An isoleucine sits among the charged side chains of a helix on the target, UPF0234 protein UT18_C0003G0054, offering a nonpolar foothold on a largely polar surface. Our binder is a nanobody, numbered sequentially along its chain rather than by an antibody scheme. All structures and binding effects here are model predictions, so experiments might show otherwise.

Target sequence: MAKDSSFDIVSDFDHQEMVNAVDQAKREIMGRYDFKGSISTVDFEAKEALLIHTEDDYRLKSIIDILESKIIKRGLSLKILDLTSPVDYATGGTVRKKIPFKKGLKSEDAKLISKLIRENYPKVKPNIQGEEIRVVSAKKDELQSVINFLKEQNFNFPLQFENYR

Starting binder: QVQLQESGGGLVQPGGSLRLSCAASGFTINDFSMSWVRQAPGEGREWVSTIIENSDKAYYADSVKGRFTIARDNVKNTLYLLMDSLKSDDTAVYYCARFGGSGSYLDYWGQGTQVTVSS

Modelled complex:
């Protein structure tokens, strides 16, 4: 039996770096005069989402801009944030926004990636395993080519390549 | 093959201006968020600015806000950094880098261009 090489395709991020980015954003919010005396909070909902609570849409936009700046600074992709959720207008006139993190490959995304690999690299074998894809080849050179190819597809979610064997 | 090539660095006096260019080949520059990152001698890499794919939205490090402007020219497939009011602390090698969607923050880097701010 020839020894195959493999790696895993996952969609994840360094949660501690996200915590660090959020902490830096909180410090900026607390130090700015335009937030002085206002309700302006950013909290984690477990490891699944951010919850922003603030006084109006203008402050909400400013908080998101600050968050995005700190996320980029920490070396994280903005594609981690799902900004499509609507703003929730709370009782008392304040606003809230839940921002889920994009984590784990959705079934349709995994199928798309697998199809792209099979079509462009017929000797490479992608295997969907839950929210991940195992990619197997007899040649390490082909695996590196697959990685480079996937980087060029510019998916709307983060990808990582790990567990090289 | 993705390639990024910086140019436009040089020696400039404090208070001066420079315009850095980063020519991209092997991909359409507007389709990816693009960054400038700098490295001073003996220092780690410091993020400078990012322009977001398919938009004019840009982010800047606090140290350069109000002095630097990131832009791109989609016809020339080129990223720019306009640097005004340069300080000695801006002395560094400046790298152009591409944001990828493949799990790496910046997946392709140029070779860098030297900026020296000295009287």
């Amino acid at each position: 039996m020839a020894k195959d090489s493999s790696f895993d395709i996952v969609s994840d991020f360094d949660h501690q770096e996200m915590v660090n980015a959020v902490d830096q954003a909180k410090r900026e919010i607390m130090g700015r005069y335009d937030f002085k005396g206002s309700i302006s909070t950013v909290d984690f909902e477990a490891k699944e989402a951010l919850l922003i609570h603030t006084e109006d849409d203008y402050r909400l936009k400013s908080i998101i801009d600050i968050l995005e700046s700190k996320i980029i600074k920490r070396g994280l992709s903005l594609k981690i944030l799902d900004l499509t959720s609507p703003v929730d207008y709370a009782t008392g006139g304040t606003v809230r926004k839940k921002i889920p993190f994009k984590k784990g490959l959705k079934s349709e995304d995994a199928k798309l990636i697998s199809k792209l690999i099979r079509e462009n690299y017929p000797k490479v074998k992608p295997n969907i395993q839950g929210e991940e894809i195992r990619v197997v080849s007899a040649k390490k050179d082909e695996l590196q080519s697959v990685i480079n190819f996937l980087k060029e597809q510019n998916f709307n979610f983060p990808l990582q390549f790990e567990n090289y064997r | 093959q993705v390639q990024l090539q910086e140019s436009g660095g040089g020696l400039v006096q404090p208070g001066g201006s420079l315009r850095l260019s980063c020519a991209a080949s092997g991909f359409t520059i507007n389709d990816f968020s693009m960054s400038w990152v700098r490295q001073a001698p003996g220092e780690g890499r410091e993020w400078v600015s990012t322009i977001i794919e398919n938009s004019d939205k840009a982010y800047y490090a606090d140290s350069v806000k109000g002095r630097f402007t990131i832009a791109r020219d989609n016809v020339k497939n080129t990223l720019y950094l306009l640097m005004d009011s340069l300080k000695s602390d801006d002395t560094a090698v400046y790298y152009c880098a591409r944001f990828g969607g493949s799990g790496s923050y910046l997946d392709y880097w140029g070779q860098g261009t030297q900026v020296t701010v000295s009287s």

That isoleucine is target I72, and binder W47, T50 and Y59 gather around it. Nearby, binder K57 forms salt bridges with target D65 and E68. On a second patch, binder R98 pairs with target E152, while binder D107 lies against target K151. Each mutant is made from, and compared with, the best design so far, which we call the parent sequence.

Relative to the parent sequence, S102->E + D107->F sharply lowers predicted affinity. In the binder's CDR3, S102 grazes target K151 and L159 through F161, and D107 rests on K151. The mutant cannot be placed reliably, so we have no new contacts to read and cannot apportion the blame.

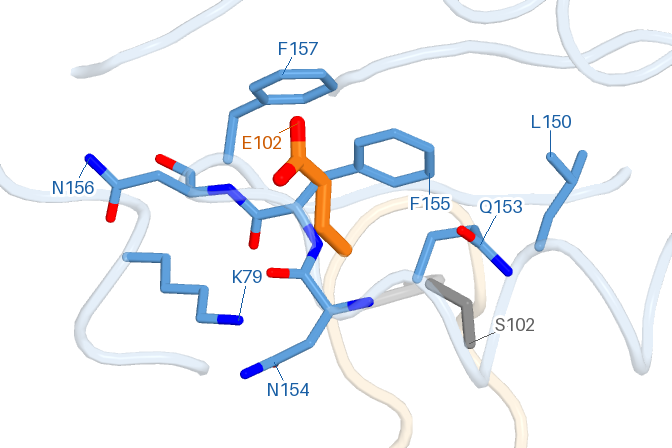
S102->E, laid onto the parent's pose near target K79, L150 and F155, with the old side chain gray, the new one orange and target residues blue. Throughout, dashed lines are the polar contacts of just the one model drawn; the discussion ignores those that don't recur across predictions.

With D107->T alone, binding is expected to fall steeply. Threonine removes a negative charge beside target K151, which may matter in this parent, but no dependable bound structure emerges to support that explanation.

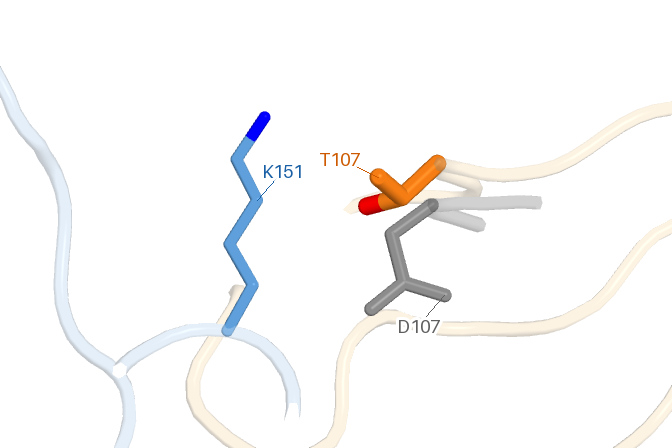
D107->T beside target K151.

S104->I seems, in the model, to diminish affinity greatly. This CDR3 serine only brushes target L159. Isoleucine might look a natural partner for leucine, yet the mutant's placement is uncertain, and so faint an original contact does not explain the loss.

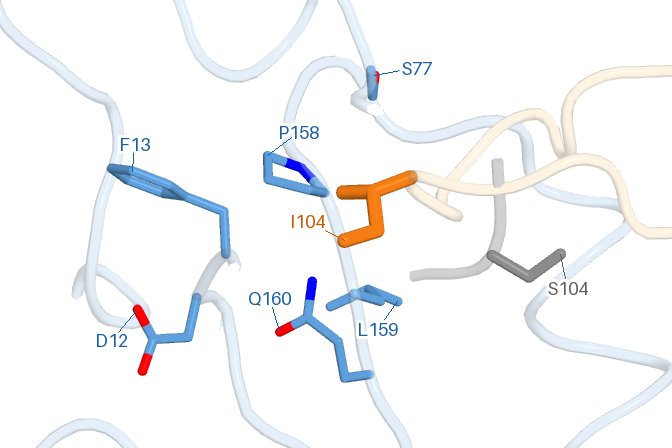
S104->I, overlaid on the parent's pose near target S77, P158 and L159.

With S102->L, the binder is predicted to grip the target less well. Leucine packs against target L159, where serine lightly touches that residue and three others. A firmer nonpolar contact evidently need not improve the whole interface, perhaps because the loop must accommodate the bulk.

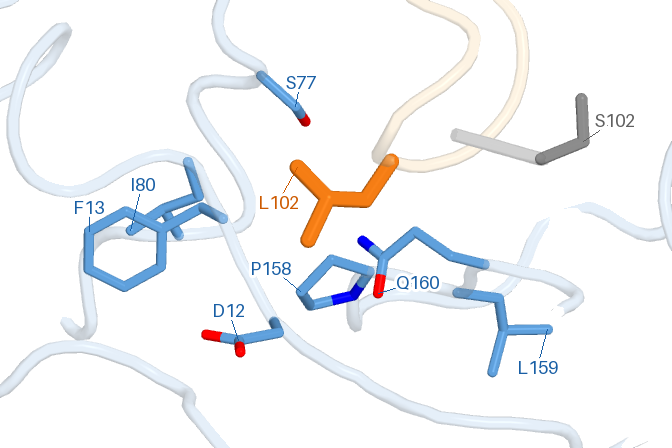
S102->L near target P158, L159 and Q160, with the old binder laid onto the new pose.

Against the same baseline, Y59->R lowers computed affinity drastically. The CDR2 tyrosine hydrogen-bonds to target E68 and lies across E68, S69, I72 and L78. Arginine could in principle pair with the glutamate, but the model finds no trustworthy pose. It probably substitutes poorly for a ring that serves polar and nonpolar neighbors at once.

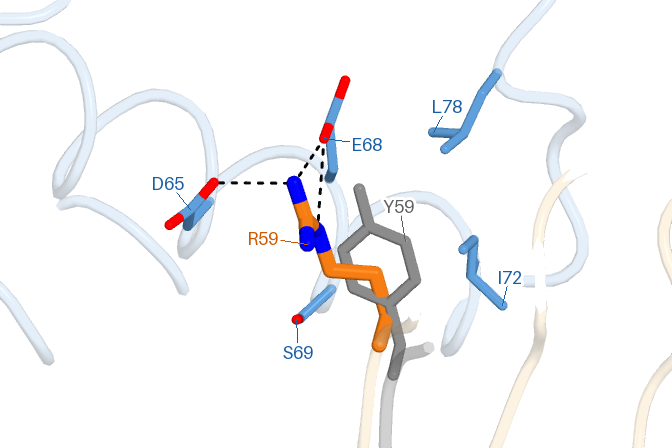
Y59->R among target E68, S69, I72 and L78.

Once E53->Y is made, binding is expected to decrease markedly. In CDR2, E53 just reaches target K79 and N154. Losing an acid near that lysine may be costly, though the mutant's position is too uncertain to show what tyrosine does.

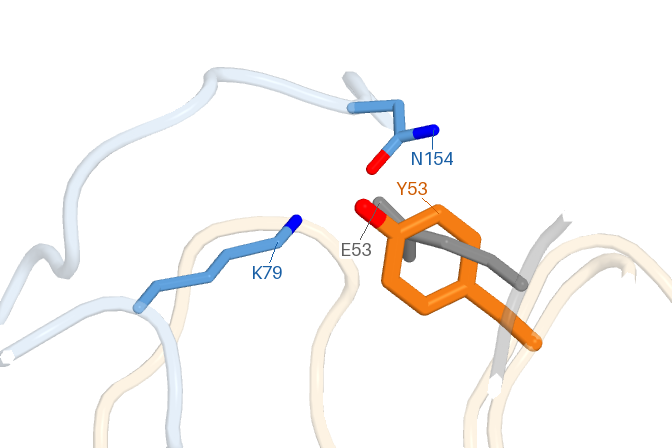
E53->Y next to target K79 and N154.

F99->W appears to enhance predicted affinity. The CDR3 phenylalanine only skims target I72, L76 and S77, whereas tryptophan settles against the loop of G75, L76 and S77. Its larger ring plausibly closes a gap. The gain comes even though binder K57 now approaches another positive charge, target K61. This mutant becomes the parent sequence.

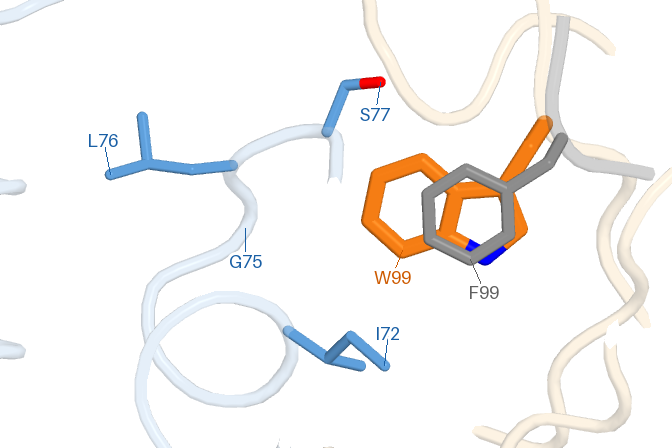
F99->W beside target I72, G75, L76 and S77.

With E53->A, the modelled grip weakens. Alanine keeps no steady hold where glutamate grazes target K79 and N154, and binder S102 loses the packing it has on target K151 in this parent. Since both a large and a small replacement fare worse, the missing charge is a likely cause.

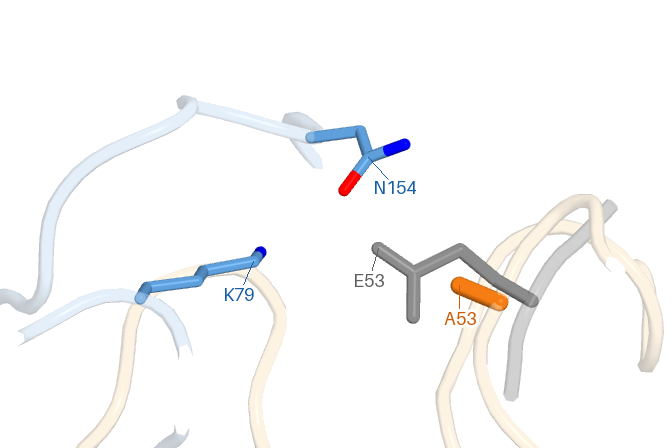
E53->A near target K79 and N154.

Compared with the parent sequence, G101->E greatly lowers predicted affinity. This CDR3 glycine has only a glancing contact with target L159, and the mutant yields no reliable complex. Glycine allows tight turns and close backbone approaches, either of which a glutamate could obstruct.

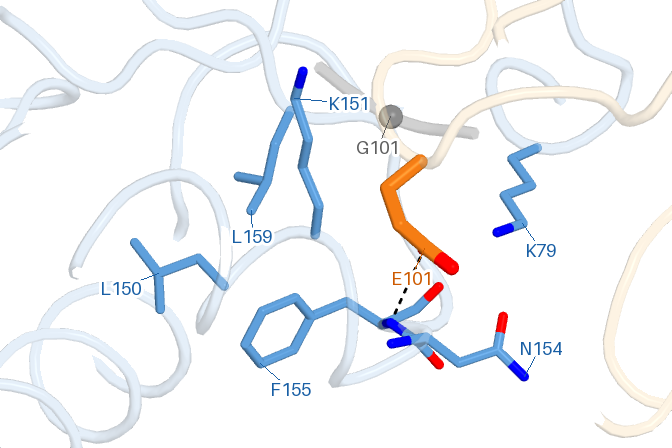
G101->E amid target K79, K151, F155 and L159.

For K57->R + Y59->M, binding is expected to decrease. Arginine preserves the salt bridges to target D65 and E68. Methionine still touches target E68, I72 and L78, but gives up the hydrogen bond and the S69 contact. Elsewhere, binder W99, G103 and S104 gain contacts while T50 and S102 lose some. The missing tyrosine is a reasonable suspect, although the paired swaps leave that unproven.

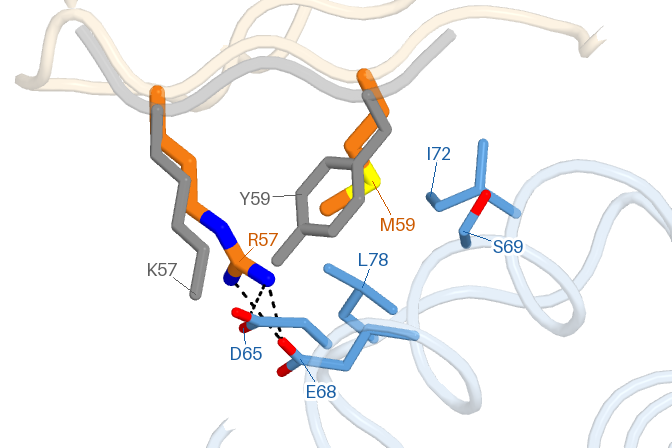
K57->R + Y59->M facing target D65, E68, S69, I72 and L78.

S102->F seems to diminish modelled affinity. In the current parent, serine fits against target K151 and F161 and shares a backbone hydrogen bond with L159. Phenylalanine spreads over target L150, K151, F155, L159 and F161, but that bond is gone. The wider contact may come at the expense of the loop's fit.

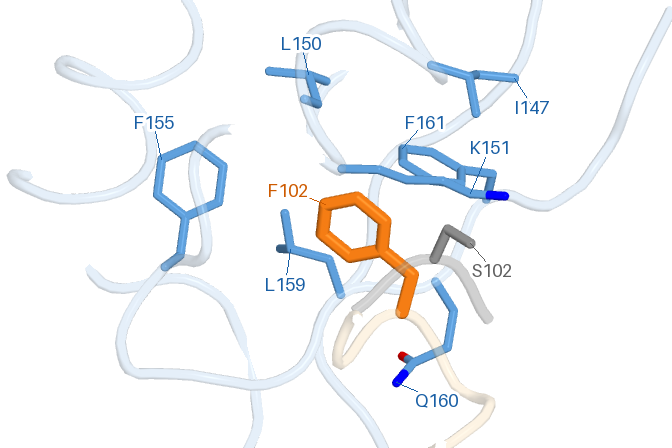
S102->F among target L150, K151, F155, L159 and F161.

With R98->N + Y108->V, the binder is predicted to hold the target far less well. R98 forfeits its salt bridge to target E152, and Y108 its faint touch on N148 and E152; neither CDR3 replacement makes a lasting contact. Binder S102 also loses its K151 packing and its backbone bond to L159, suggesting that the ends of this loop help position its middle.

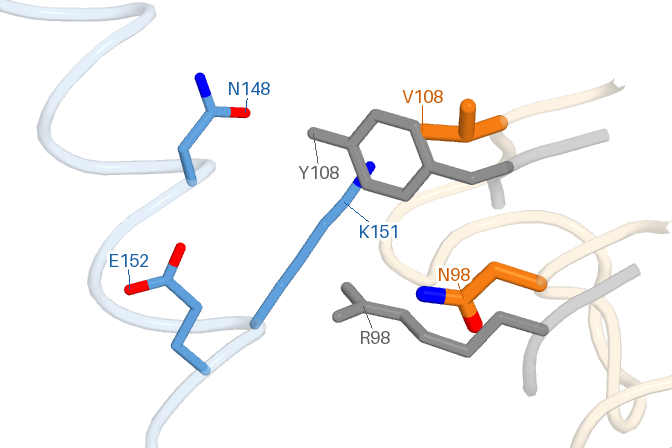
R98->N + Y108->V near target N148, K151 and E152.

Tried on the parent that carries W99, S102->L again lowers predicted affinity. Leucine retains the backbone bond to target L159 and packs against K151, L159 and F161, while binder G103 gains a hydrogen bond to target S77. These contacts do not explain the decline, and they show that a broken backbone bond cannot be the whole story at position 102.

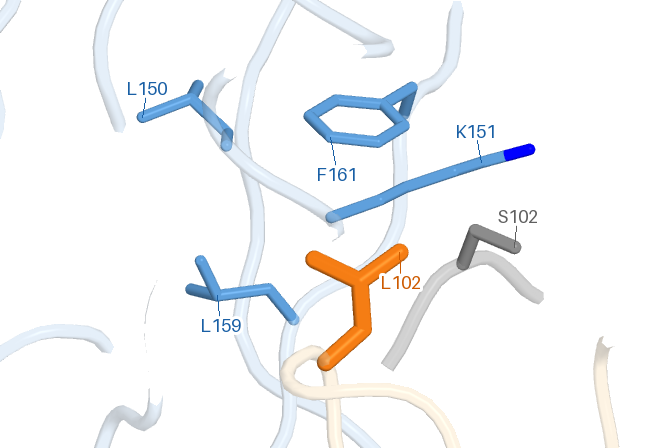
S102->L near target K151, L159 and F161, with the old binder superimposed on the new pose.

Once D31->N + Y105->G is introduced, binding is expected to increase. In CDR1, a hydrogen bond from the backbone of residue 31 to target N154 fades to a light touch. In CDR3, glycine abandons the tyrosine's packing on target L76 and S77, and binder S102 comes off target K151. Lost contacts hardly account for a gain. Perhaps CDR3 settles more easily, or shedding a charge helps, but neither swap can be credited alone. Both enter the parent sequence.

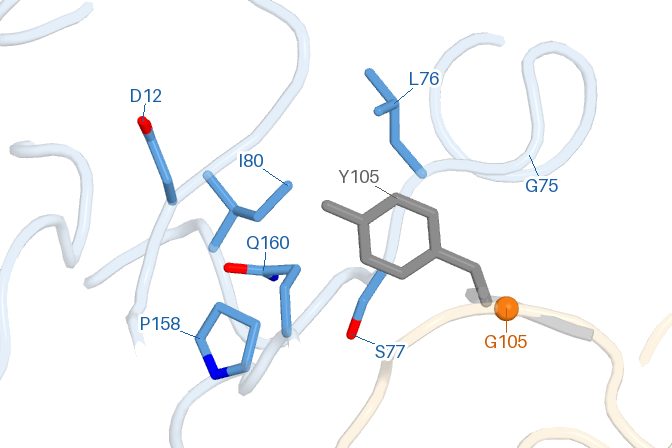
Y105->G beside target G75, L76 and S77.

E53->N + G103->D appears to diminish computed affinity. By now E53 has a salt bridge to target K79, whereas asparagine merely brushes N154. At 103, aspartate turns glycine's marginal contacts into a hydrogen bond with target S77 and packing on S77 and K79. Binder N31 and S102 gain hydrogen bonds, but K57, W99 and G101 lose links to target D65, L76 and K79, respectively. Moving the acid to another loop seems not to be an even trade.

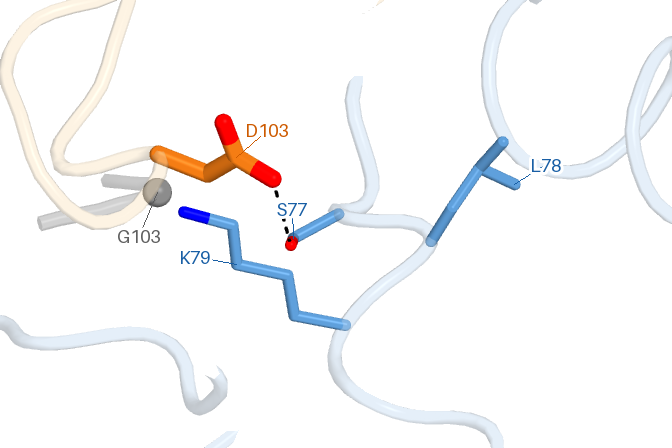
G103->D alongside target S77, L78 and K79.

With Y59->H + D107->T, the predicted grip is about the same, and the parent sequence stays as it is. Histidine keeps a ring against target E68, S69 and I72, loses L78, and hydrogen-bonds to S69 instead of E68. D107 now scarcely reaches target K151, and threonine makes no stable contact. The same D107->T was very damaging at the start, so its cost apparently depends on the surrounding sequence.

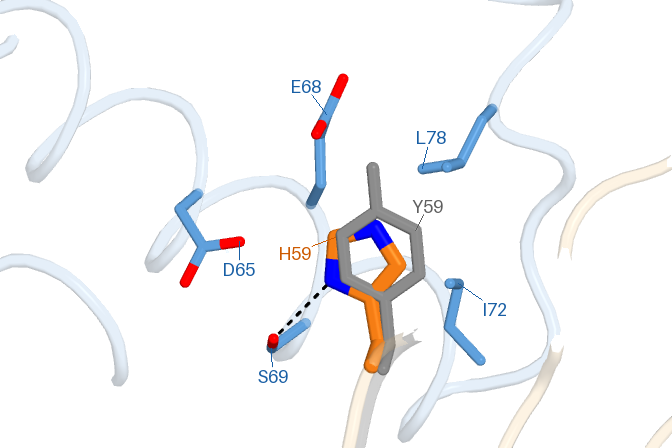
Y59->H facing target E68, S69, I72 and L78.

Relative to the parent sequence, S102->I lowers modelled affinity. Isoleucine keeps serine's backbone bond and packing with target L159 and adds K151 and F161. Binder N31 and W99 also gain contacts, but G101 loses its backbone bond to target K151. Once more, a larger side chain may sit awkwardly in this turn.

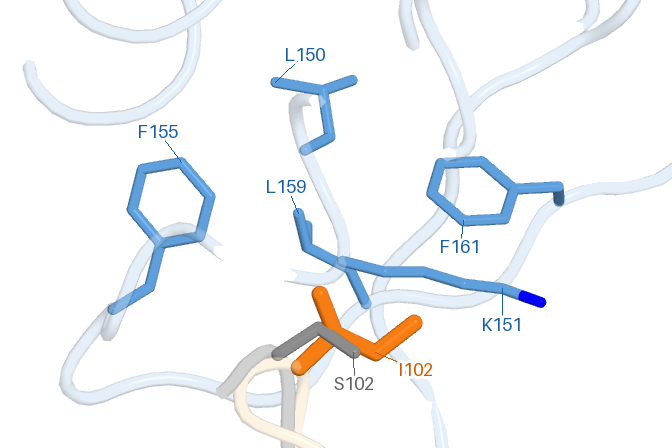
S102->I among target K151, F155, L159 and F161.

With G100->A in place, binding is expected to increase. Glycine hardly meets target K151, while alanine packs against it. Binder G101 gains a backbone bond with target F155, and S102 gains packing on target F161. A single methyl group plausibly fills a small space while steadying CDR3. The swap is kept.

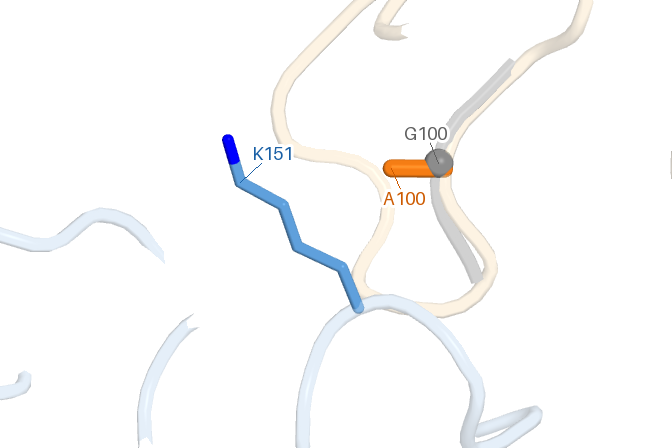
G100->A beside target K151.

This mutant is the best design overall. It carries D31->N + F99->W + G100->A + Y105->G and is predicted to bind far better than the starting nanobody.

Final binder: QVQLQESGGGLVQPGGSLRLSCAASGFTINNFSMSWVRQAPGEGREWVSTIIENSDKAYYADSVKGRFTIARDNVKNTLYLLMDSLKSDDTAVYYCARWAGSGSGLDYWGQGTQVTVSS

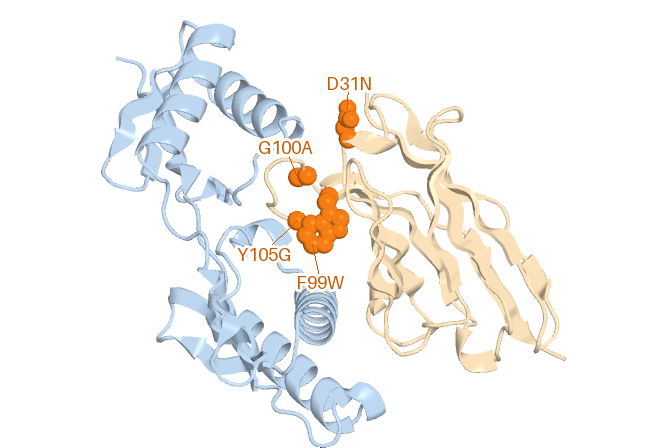
The whole final complex, with the target pale blue, the binder pale orange and side chains that differ from the start as orange spheres.

What, then, does this target want? Along the helix bearing target I72, the best design covers that residue with binder W47, T50 and Y59, while K57 pairs with target D65. The predictions favor a hydrogen-bonding ring at binder position 59: tyrosine, or possibly histidine, which was tested only in a pair. They also favor keeping binder E53 near target K79 and, on the evidence of a double mutant, R98 opposite target E152.

In CDR3, the predictions favor one large residue followed by small ones. W99 covers target G75 through S77, A100 meets K151, and G101 and S102 bring their backbones close enough to bond with those of target K151, F155 and L159. Binder N31 and G105 are supported only as a pair. The swaps to avoid are glutamate at 101, bulky nonpolar residues at 102 and, at least in the starting sequence, isoleucine at 104 or loss of the aspartate at 107. On this patch, a well-seated backbone appears to be worth more than extra side-chain contact.